# Substitutions in a minibinder against a nucleoside triphosphate pyrophosphatase

The target is a nucleoside triphosphate pyrophosphatase from Campylobacterota.

Target sequence: MLLLCSGSKTRAHLLKKYGINFIQKSCDFDEESVKTNDPYEFVTLVSLGKFKKCLECFKNYDIVAADTVVSDGKHILRKAKNKEEAREILLKQSGKEIKIITSMWVLYKEKVYGRVDETIYEFRKFDNNDLEEYLDSDEWQGKAGACMVEGFCKKYIEKVKGYESTAMGLCIEELLKIIGEENVN

Starting binder: MSKKVTAEIRVYDEDGDPVAELALIRLVESKEELDRLKEHIAKRFRALEEVAELVSEERKEELEREFGR

Modelled complex:
Amino acid sequence: MLLLCSGSKTRAHLLKKYGINFIQKSCDFDEESVKTNDPYEFVTLVSLGKFKKCLECFKNYDIVAADTVVSDGKHILRKAKNKEEAREILLKQSGKEIKIITSMWVLYKEKVYGRVDETIYEFRKFDNNDLEEYLDSDEWQGKAGACMVEGFCKKYIEKVKGYESTAMGLCIEELLKIIGEENVN
Amino acid sequence: MSKKVTAEIRVYDEDGDPVAELALIRLVESKEELDRLKEHIAKRFRALEEVAELVSEERKEELEREFGR
Repeated sequence: MLLLCSGSKTRAHLLKKYGINFIQKSCDFDEESVKTNDPYEFVTLVSLGKFKKCLECFKNYDIVAADTVVSDGKHILRKAKNKEEAREILLKQSGKEIKIITSMWVLYKEKVYGRVDETIYEFRKFDNNDLEEYLDSDEWQGKAGACMVEGFCKKYIEKVKGYESTAMGLCIEELLKIIGEENVN
Repeated sequence: MSKKVTAEIRVYDEDGDPVAELALIRLVESKEELDRLKEHIAKRFRALEEVAELVSEERKEELEREFGR
């Protein structure tokens, strides 16, 4: 039985969409204990910390744990604290290439698998009026990089390289290689 | 012209059995991206110490189950 060790509704939806049988539980990991600002190192260490914590909390499961960051390739684009910060973060993405980087750790049949993959979005330059209307809304709040690819940013996507599943929080294509078709409904 | 590159690290126990498999998957379109991948492979080695420790703990627990009966 595969345990999704995450409170994420999006990750649970992904497993359901691909017909993977699972149960969902979570066990808190202090992400603030990870001090690096490098997006690849951060996502690797946070996902590993979640994975190790989950192994402590839940015995006798195959386990999937993950973490996802939005990045410009050098910096992590975090959630904005206010409108001015949201504008700044969004302008860093306007007309630029943005990476969504997911690190996934899996315990399957007593073997450990780690996967780090990314999906790259190339955005057109944001229209200034559209941006200001968005900033006047509440929709940027609580979102890494101040927008989601299914929301405001969607209409500005010029090119996508990589898997949508990776961008949504799990390396599903890699997970399917690990667990095989016998675990797919 | 982009290439999807996978760097893999495989870990074996003392009996030669594979116990862990790590992969970094990256789209590489330039020398700068290749240089970043090299850097991230090196940083992933810091995670290897934690993986080795985890695998060693599982191996120790396995042995305790075998002899603890």

Every structure and binding outcome here comes from computation rather than experiment.

## Round 1: Ile25Phe + Glu62Lys

Is Ile25Phe + Glu62Lys neutral for binding?

Prediction: No, it is beneficial, and the variant becomes the incumbent, the design to build on. On the binder's second strand, Phe25 keeps isoleucine's contacts with target Val116, Asp117 and Glu174, and its larger side chain also reaches Arg115. In the binder's helix, Lys62 removes a negative charge near target Glu110. Either substitution could be responsible.

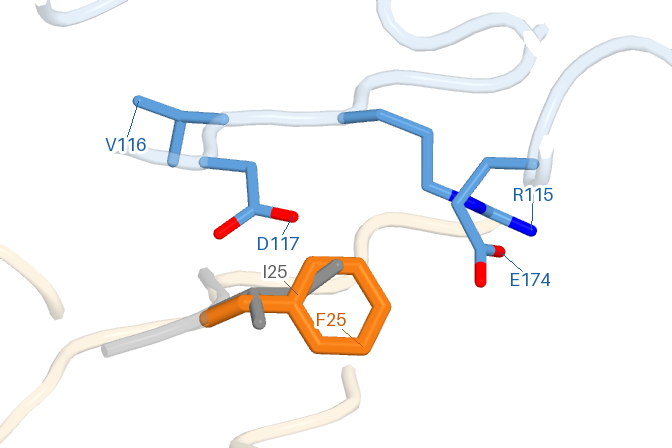
Ile25Phe, with the old side chain gray, the new one orange, and target Arg115, Val116, Asp117 and Glu174 blue. Here and below, any dashes link polar atoms that lie close in one sampled model; only those that persist from model to model count as bonds in the text.

## Round 2: Glu21Val + His40Ala + Arg44Lys + Arg59Glu

How does binding shift, if at all, with these substitutions?

Prediction: Sharply downward. The variant cannot be placed reliably, so its contacts are unknown. In the incumbent, Glu21 forms a salt bridge with target Arg115, while His40 and Arg44 hydrogen-bond to target Asp38 and Thr44. Disturbing these together may explain the fall.

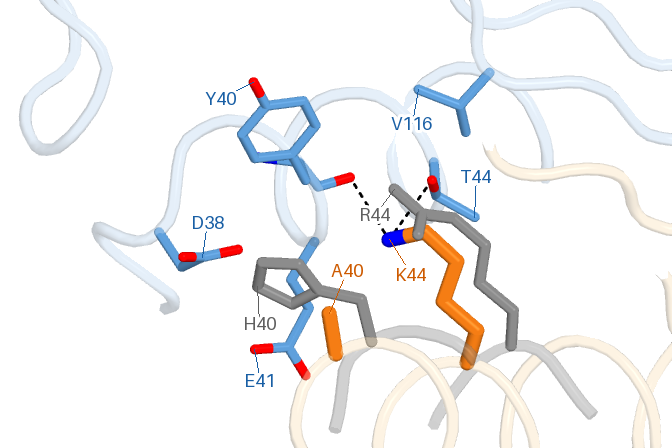
Arg44Lys and His40Ala near target Asp38, Tyr40 and Thr44.

## Round 3: Glu33Lys + Arg36Lys

Imagine the incumbent with only Glu33Lys + Arg36Lys added. How does its affinity compare?

Prediction: It is lower. The original helix residues only graze target Lys99 and Gly73, and neither lysine finds a lasting partner. Binder Arg26 now sits near the like-charged target Lys99, but salt bridges also appear elsewhere, so the contacts give no clear explanation.

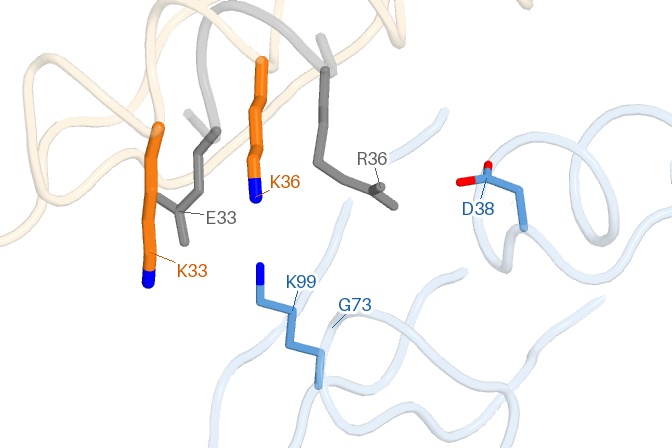
Arg36Lys and Glu33Lys near target Asp38, Gly73 and Lys99.

## Round 4: Leu27Tyr

Does binding get worse or better with Leu27Tyr?

Prediction: Better, most likely, and Tyr27 is kept. Like leucine, this strand residue lies against target Ile120 and Lys161. Its ring adds packing with target Glu118, and it hydrogen-bonds to the backbone of Gly162. The site appears to suit a ring with a polar tip.

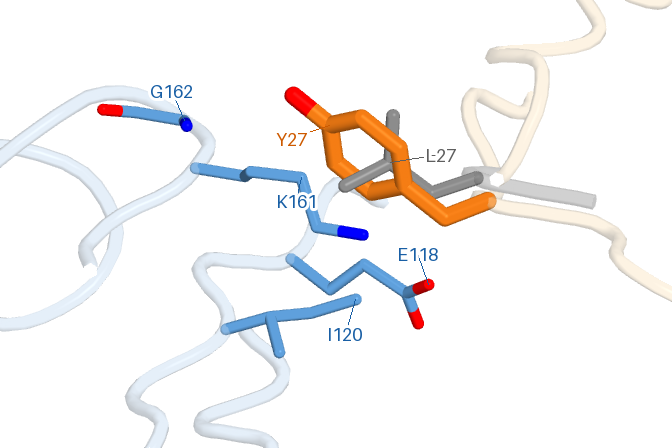
Leu27Tyr among target Glu118, Ile120, Lys161 and Gly162.

## Round 5: Pro18Phe + Ala23Ser + Glu50Asp + Arg65Gln

Is this combination worth making?

Prediction: Not for binding; little change is expected, and the incumbent stays. Ser23 preserves the backbone bonds to target Gly114 and Val116, and Asp50 the salt bridge to target Lys52. Loop residue Phe18 settles against target Lys111 and Tyr113, and Gln65 brushes target Asn60, without net benefit.

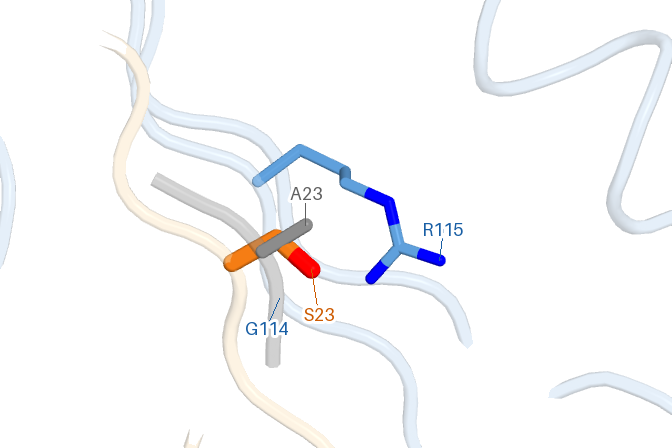
Ala23Ser beside target Gly114 and Arg115.

## Round 6: Phe25His

What does Phe25His do to binding?

Prediction: It impairs binding. Histidine retains the backbone bond to target Val116 and the packing against Asp117 and Glu174, even adding a hydrogen bond to Glu174. That bond may not repay the cost of taking a more polar ring out of water.

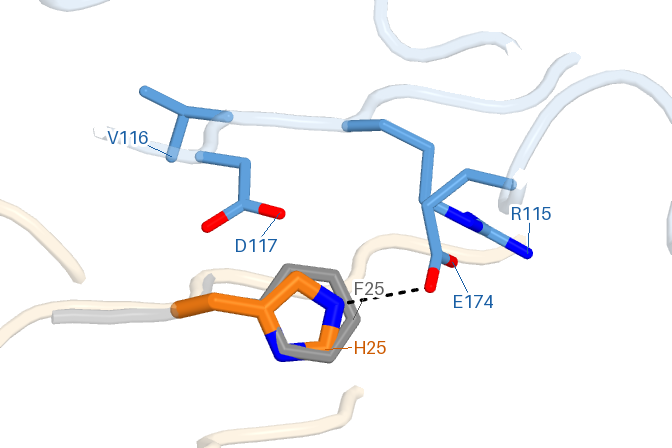
Phe25His beside target Arg115, Val116, Asp117 and Glu174.

## Round 7: Ala23Val + Val51Ile

Is Ala23Val + Val51Ile a neutral change?

Prediction: No, it is beneficial, and both substitutions carry forward. Val23 makes the same contacts as alanine, though its branched side chain generally favors a strand. In the helix, Ile51 stays against target Leu48 and Val112 but trades target Phe51 and Trp105 for Lys52. A steadier strand or a better-seated helix could account for the gain.

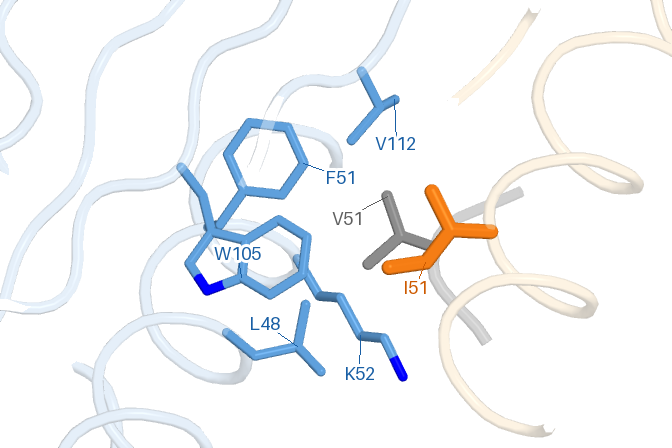
Binder Val51Ile among target Leu48, Phe51, Lys52, Trp105 and Val112.

## Round 8: Leu22Ile + Arg36Tyr

Which way, if any, does Leu22Ile + Arg36Tyr shift binding?

Prediction: Far downward. Strand residue 22 still meets target Trp105 and Gly114. Tyr36 replaces arginine's salt bridge to target Asp38 with a hydrogen bond, leaves Gly73 and leans on Tyr40. Either isoleucine's different branching or tyrosine's bulk might fit poorly.

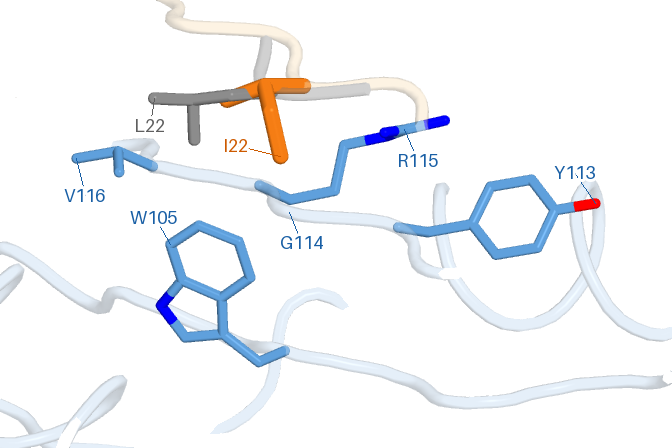
Leu22Ile near target Trp105 and Gly114.

## Round 9: Leu24Gln + Arg36Leu

Suppose the incumbent acquires Leu24Gln + Arg36Leu. How does affinity compare?

Prediction: It is roughly unchanged, and neither is adopted. Gln24 rests on target Val116 as leucine does. Leu36 gives up the links to target Asp38 and Gly73, suggesting that they are dispensable and that their loss alone does not explain round 8.

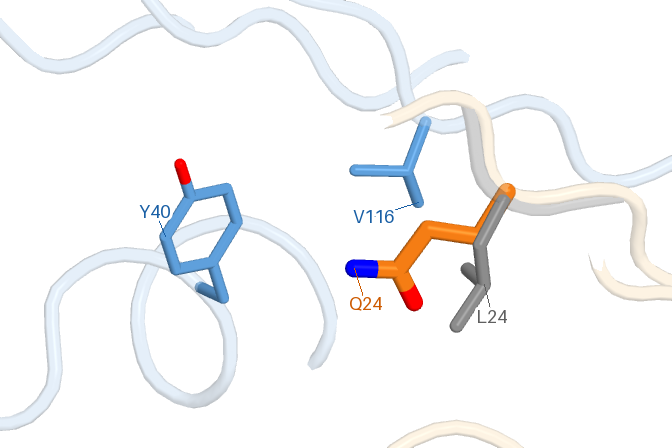
Leu24Gln near target Tyr40 and Val116.

## Round 10: Ala20Glu + Glu21Gln

Is binding better or worse with Ala20Glu + Glu21Gln?

Prediction: Worse, most likely. Glu20 makes fuller contact with target Val112 than alanine does. Gln21 keeps its backbone bonds and its contact with target Tyr113 but, being uncharged, loses the salt bridge to Arg115. That is a plausible cause, though Glu20 may contribute.

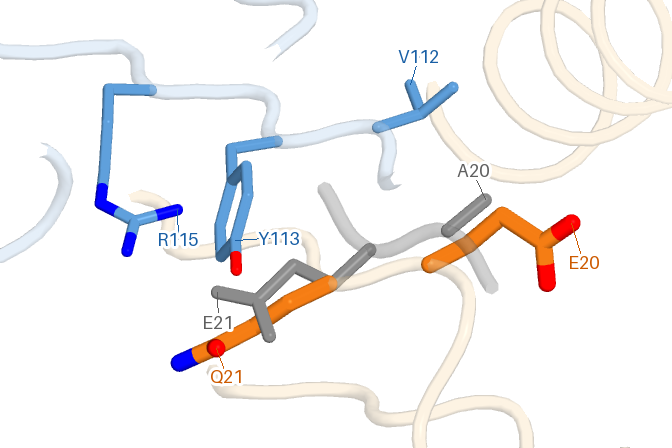
Glu21Gln and Ala20Glu beside target Val112, Tyr113 and Arg115.

## Round 11: Tyr27Leu + Lys43Arg

Is Tyr27Leu + Lys43Arg worth a try?

Prediction: Probably not; binding is expected to fall steeply. Leu27 loses tyrosine's packing against target Glu118 and Gly162, along with the hydrogen bond to Gly162. In the helix, Arg43 gains a salt bridge to target Glu41. Round 4 points to the missing tyrosine as at least part of the cause.

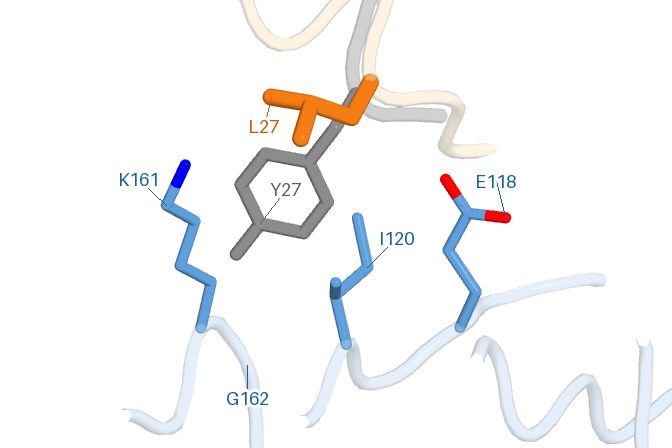
Tyr27Leu among target Glu118, Ile120, Lys161 and Gly162.

## Round 12: Glu21Val + Phe25Ser

What effect does Glu21Val + Phe25Ser have?

Prediction: It weakens binding. Val21 loses target Tyr113 and the Arg115 salt bridge. The small Ser25 hydrogen-bonds to target Arg115 but no longer covers Asp117 and Glu174. Both keep their backbone bonds, which suggests that side chains matter here beyond the strand pairing.

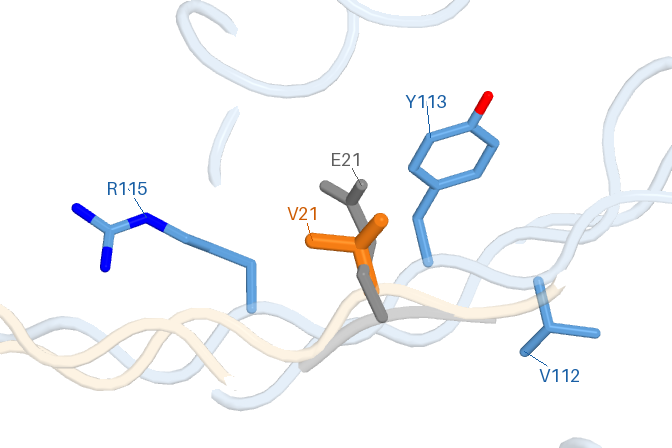
Glu21Val beside target Val112, Tyr113 and Arg115.

## Round 13: Val19Glu + Ala20Gly + Tyr27Phe + Val55Ile

Is this set neutral as far as binding goes?

Prediction: No, it is highly detrimental. Phe27 packs like tyrosine but lacks the hydroxyl for bonding to target Gly162. Positions 19 and 20 keep their contacts with target Val112, although glutamate and glycine may destabilize the strand. In the helix, Ile55 adds contact with target Leu107. No single cause can be isolated.

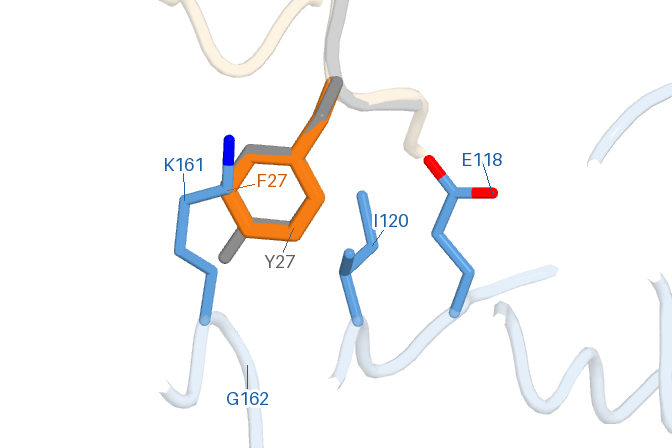
Tyr27Phe among target Glu118, Ile120, Lys161 and Gly162.

## Round 14: Glu14Asp + Pro18Val + Leu24Met + Glu58Met

Does binding shift with these substitutions?

Prediction: It shifts upward, and all four join the incumbent. In the helix, Met58 reaches target Leu55, whereas glutamate has no steady partner. Met24 stays on target Val116, and loop positions 14 and 18 still make little or no contact. The new hydrophobic contact may explain the gain, but it is not tested alone.

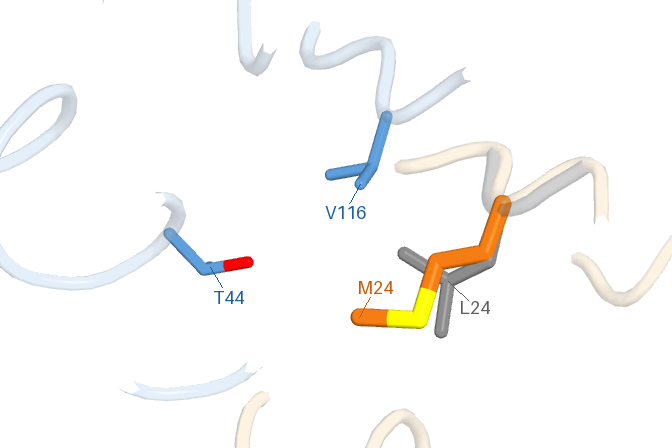
Leu24Met near target Thr44 and Val116.

## Round 15: Val5Met + Val19Ala

Picture the incumbent with Val5Met + Val19Ala. How does affinity compare?

Prediction: It is lower. Position 5, on the first strand, has no steady target contact either way, and Ala19 retains the backbone bond to target Val112. These contacts do not explain the drop; the valines may support the binder's own sheet.

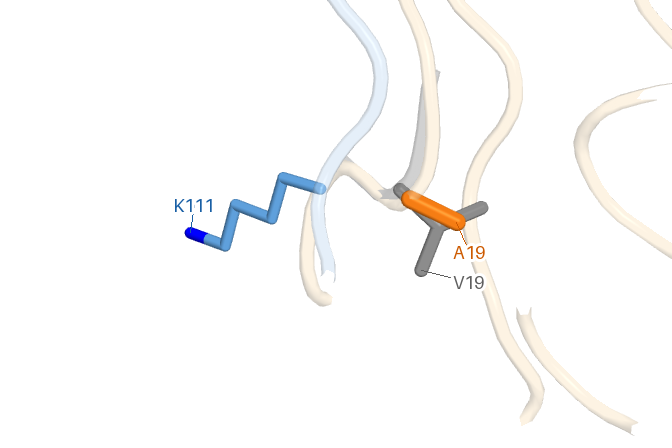
Val19Ala near target Lys111.

## Round 16: Ala20Leu + Met24Gln + Ala47Ile + Arg59Asp

Are these substitutions worthwhile?

Prediction: Probably not; binding is expected to fall. Leu20 reaches target Trp105, Gln24 stays on target Val116, and Ile47 meets target Glu41, Thr44 and Leu45. However, Asp59 forfeits arginine's salt bridge to target Glu110, and the binder's helix also loses bridges to target Asp38 and Glu41. These losses may outweigh the added packing and a new bridge to target Lys52.

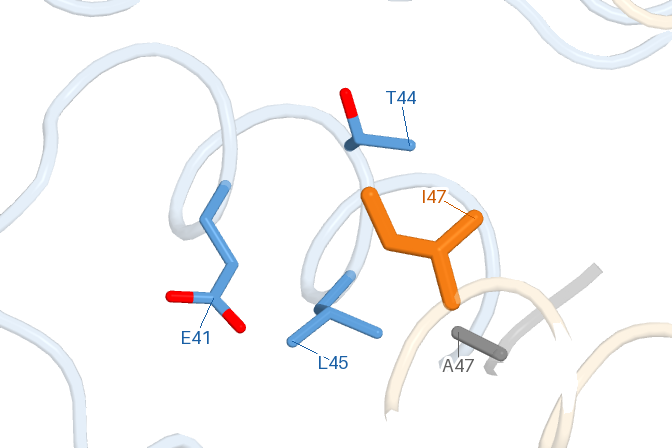
Ala47Ile near target Glu41, Thr44 and Leu45, with the old binder laid onto the new pose.

## The resulting design

The best design is the incumbent from round 14, predicted to bind far better than the start. It carries Glu14Asp + Pro18Val + Ala23Val + Leu24Met + Ile25Phe + Leu27Tyr + Val51Ile + Glu58Met + Glu62Lys.

Final binder: MSKKVTAEIRVYDDDGDVVAELVMFRYVESKEELDRLKEHIAKRFRALEEIAELVSEMRKEKLEREFGR

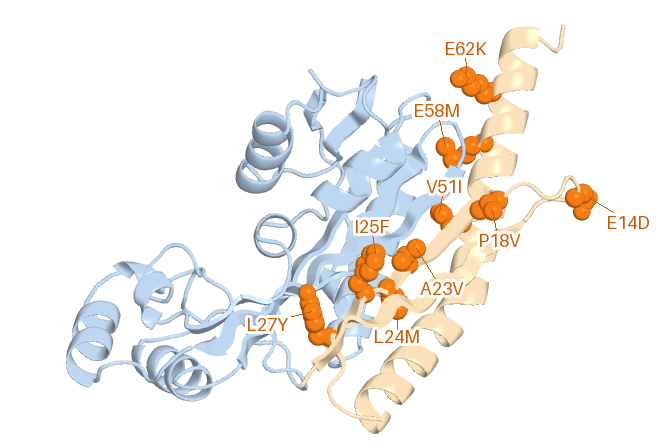
The final complex, with the target pale blue, the binder pale orange, and side chains that differ from the start as orange spheres.

## What does this target want from a binder?

The predictions favor a binder strand, residues 19 to 27, running along target Val112 to Glu118. Single substitutions support tyrosine at binder position 27, reaching target Gly162, and phenylalanine over histidine at 25. Combined substitutions suggest keeping a negative charge at 21, opposite target Arg115, valines at 19 and 23, and leucine at 22, against target Trp105.

In the binder's helix, the favored design places hydrophobic Ile51 and Met58 against target Leu55, and Arg59 against target Glu110, with no acidic residue at 62. None of these is tested alone.

The predictions discourage polar replacements at 25, removing the charge at 21 or the tyrosine at 27, and probably strand-weakening residues at 19 and 20. Extra contacts alone do not ensure a predicted gain.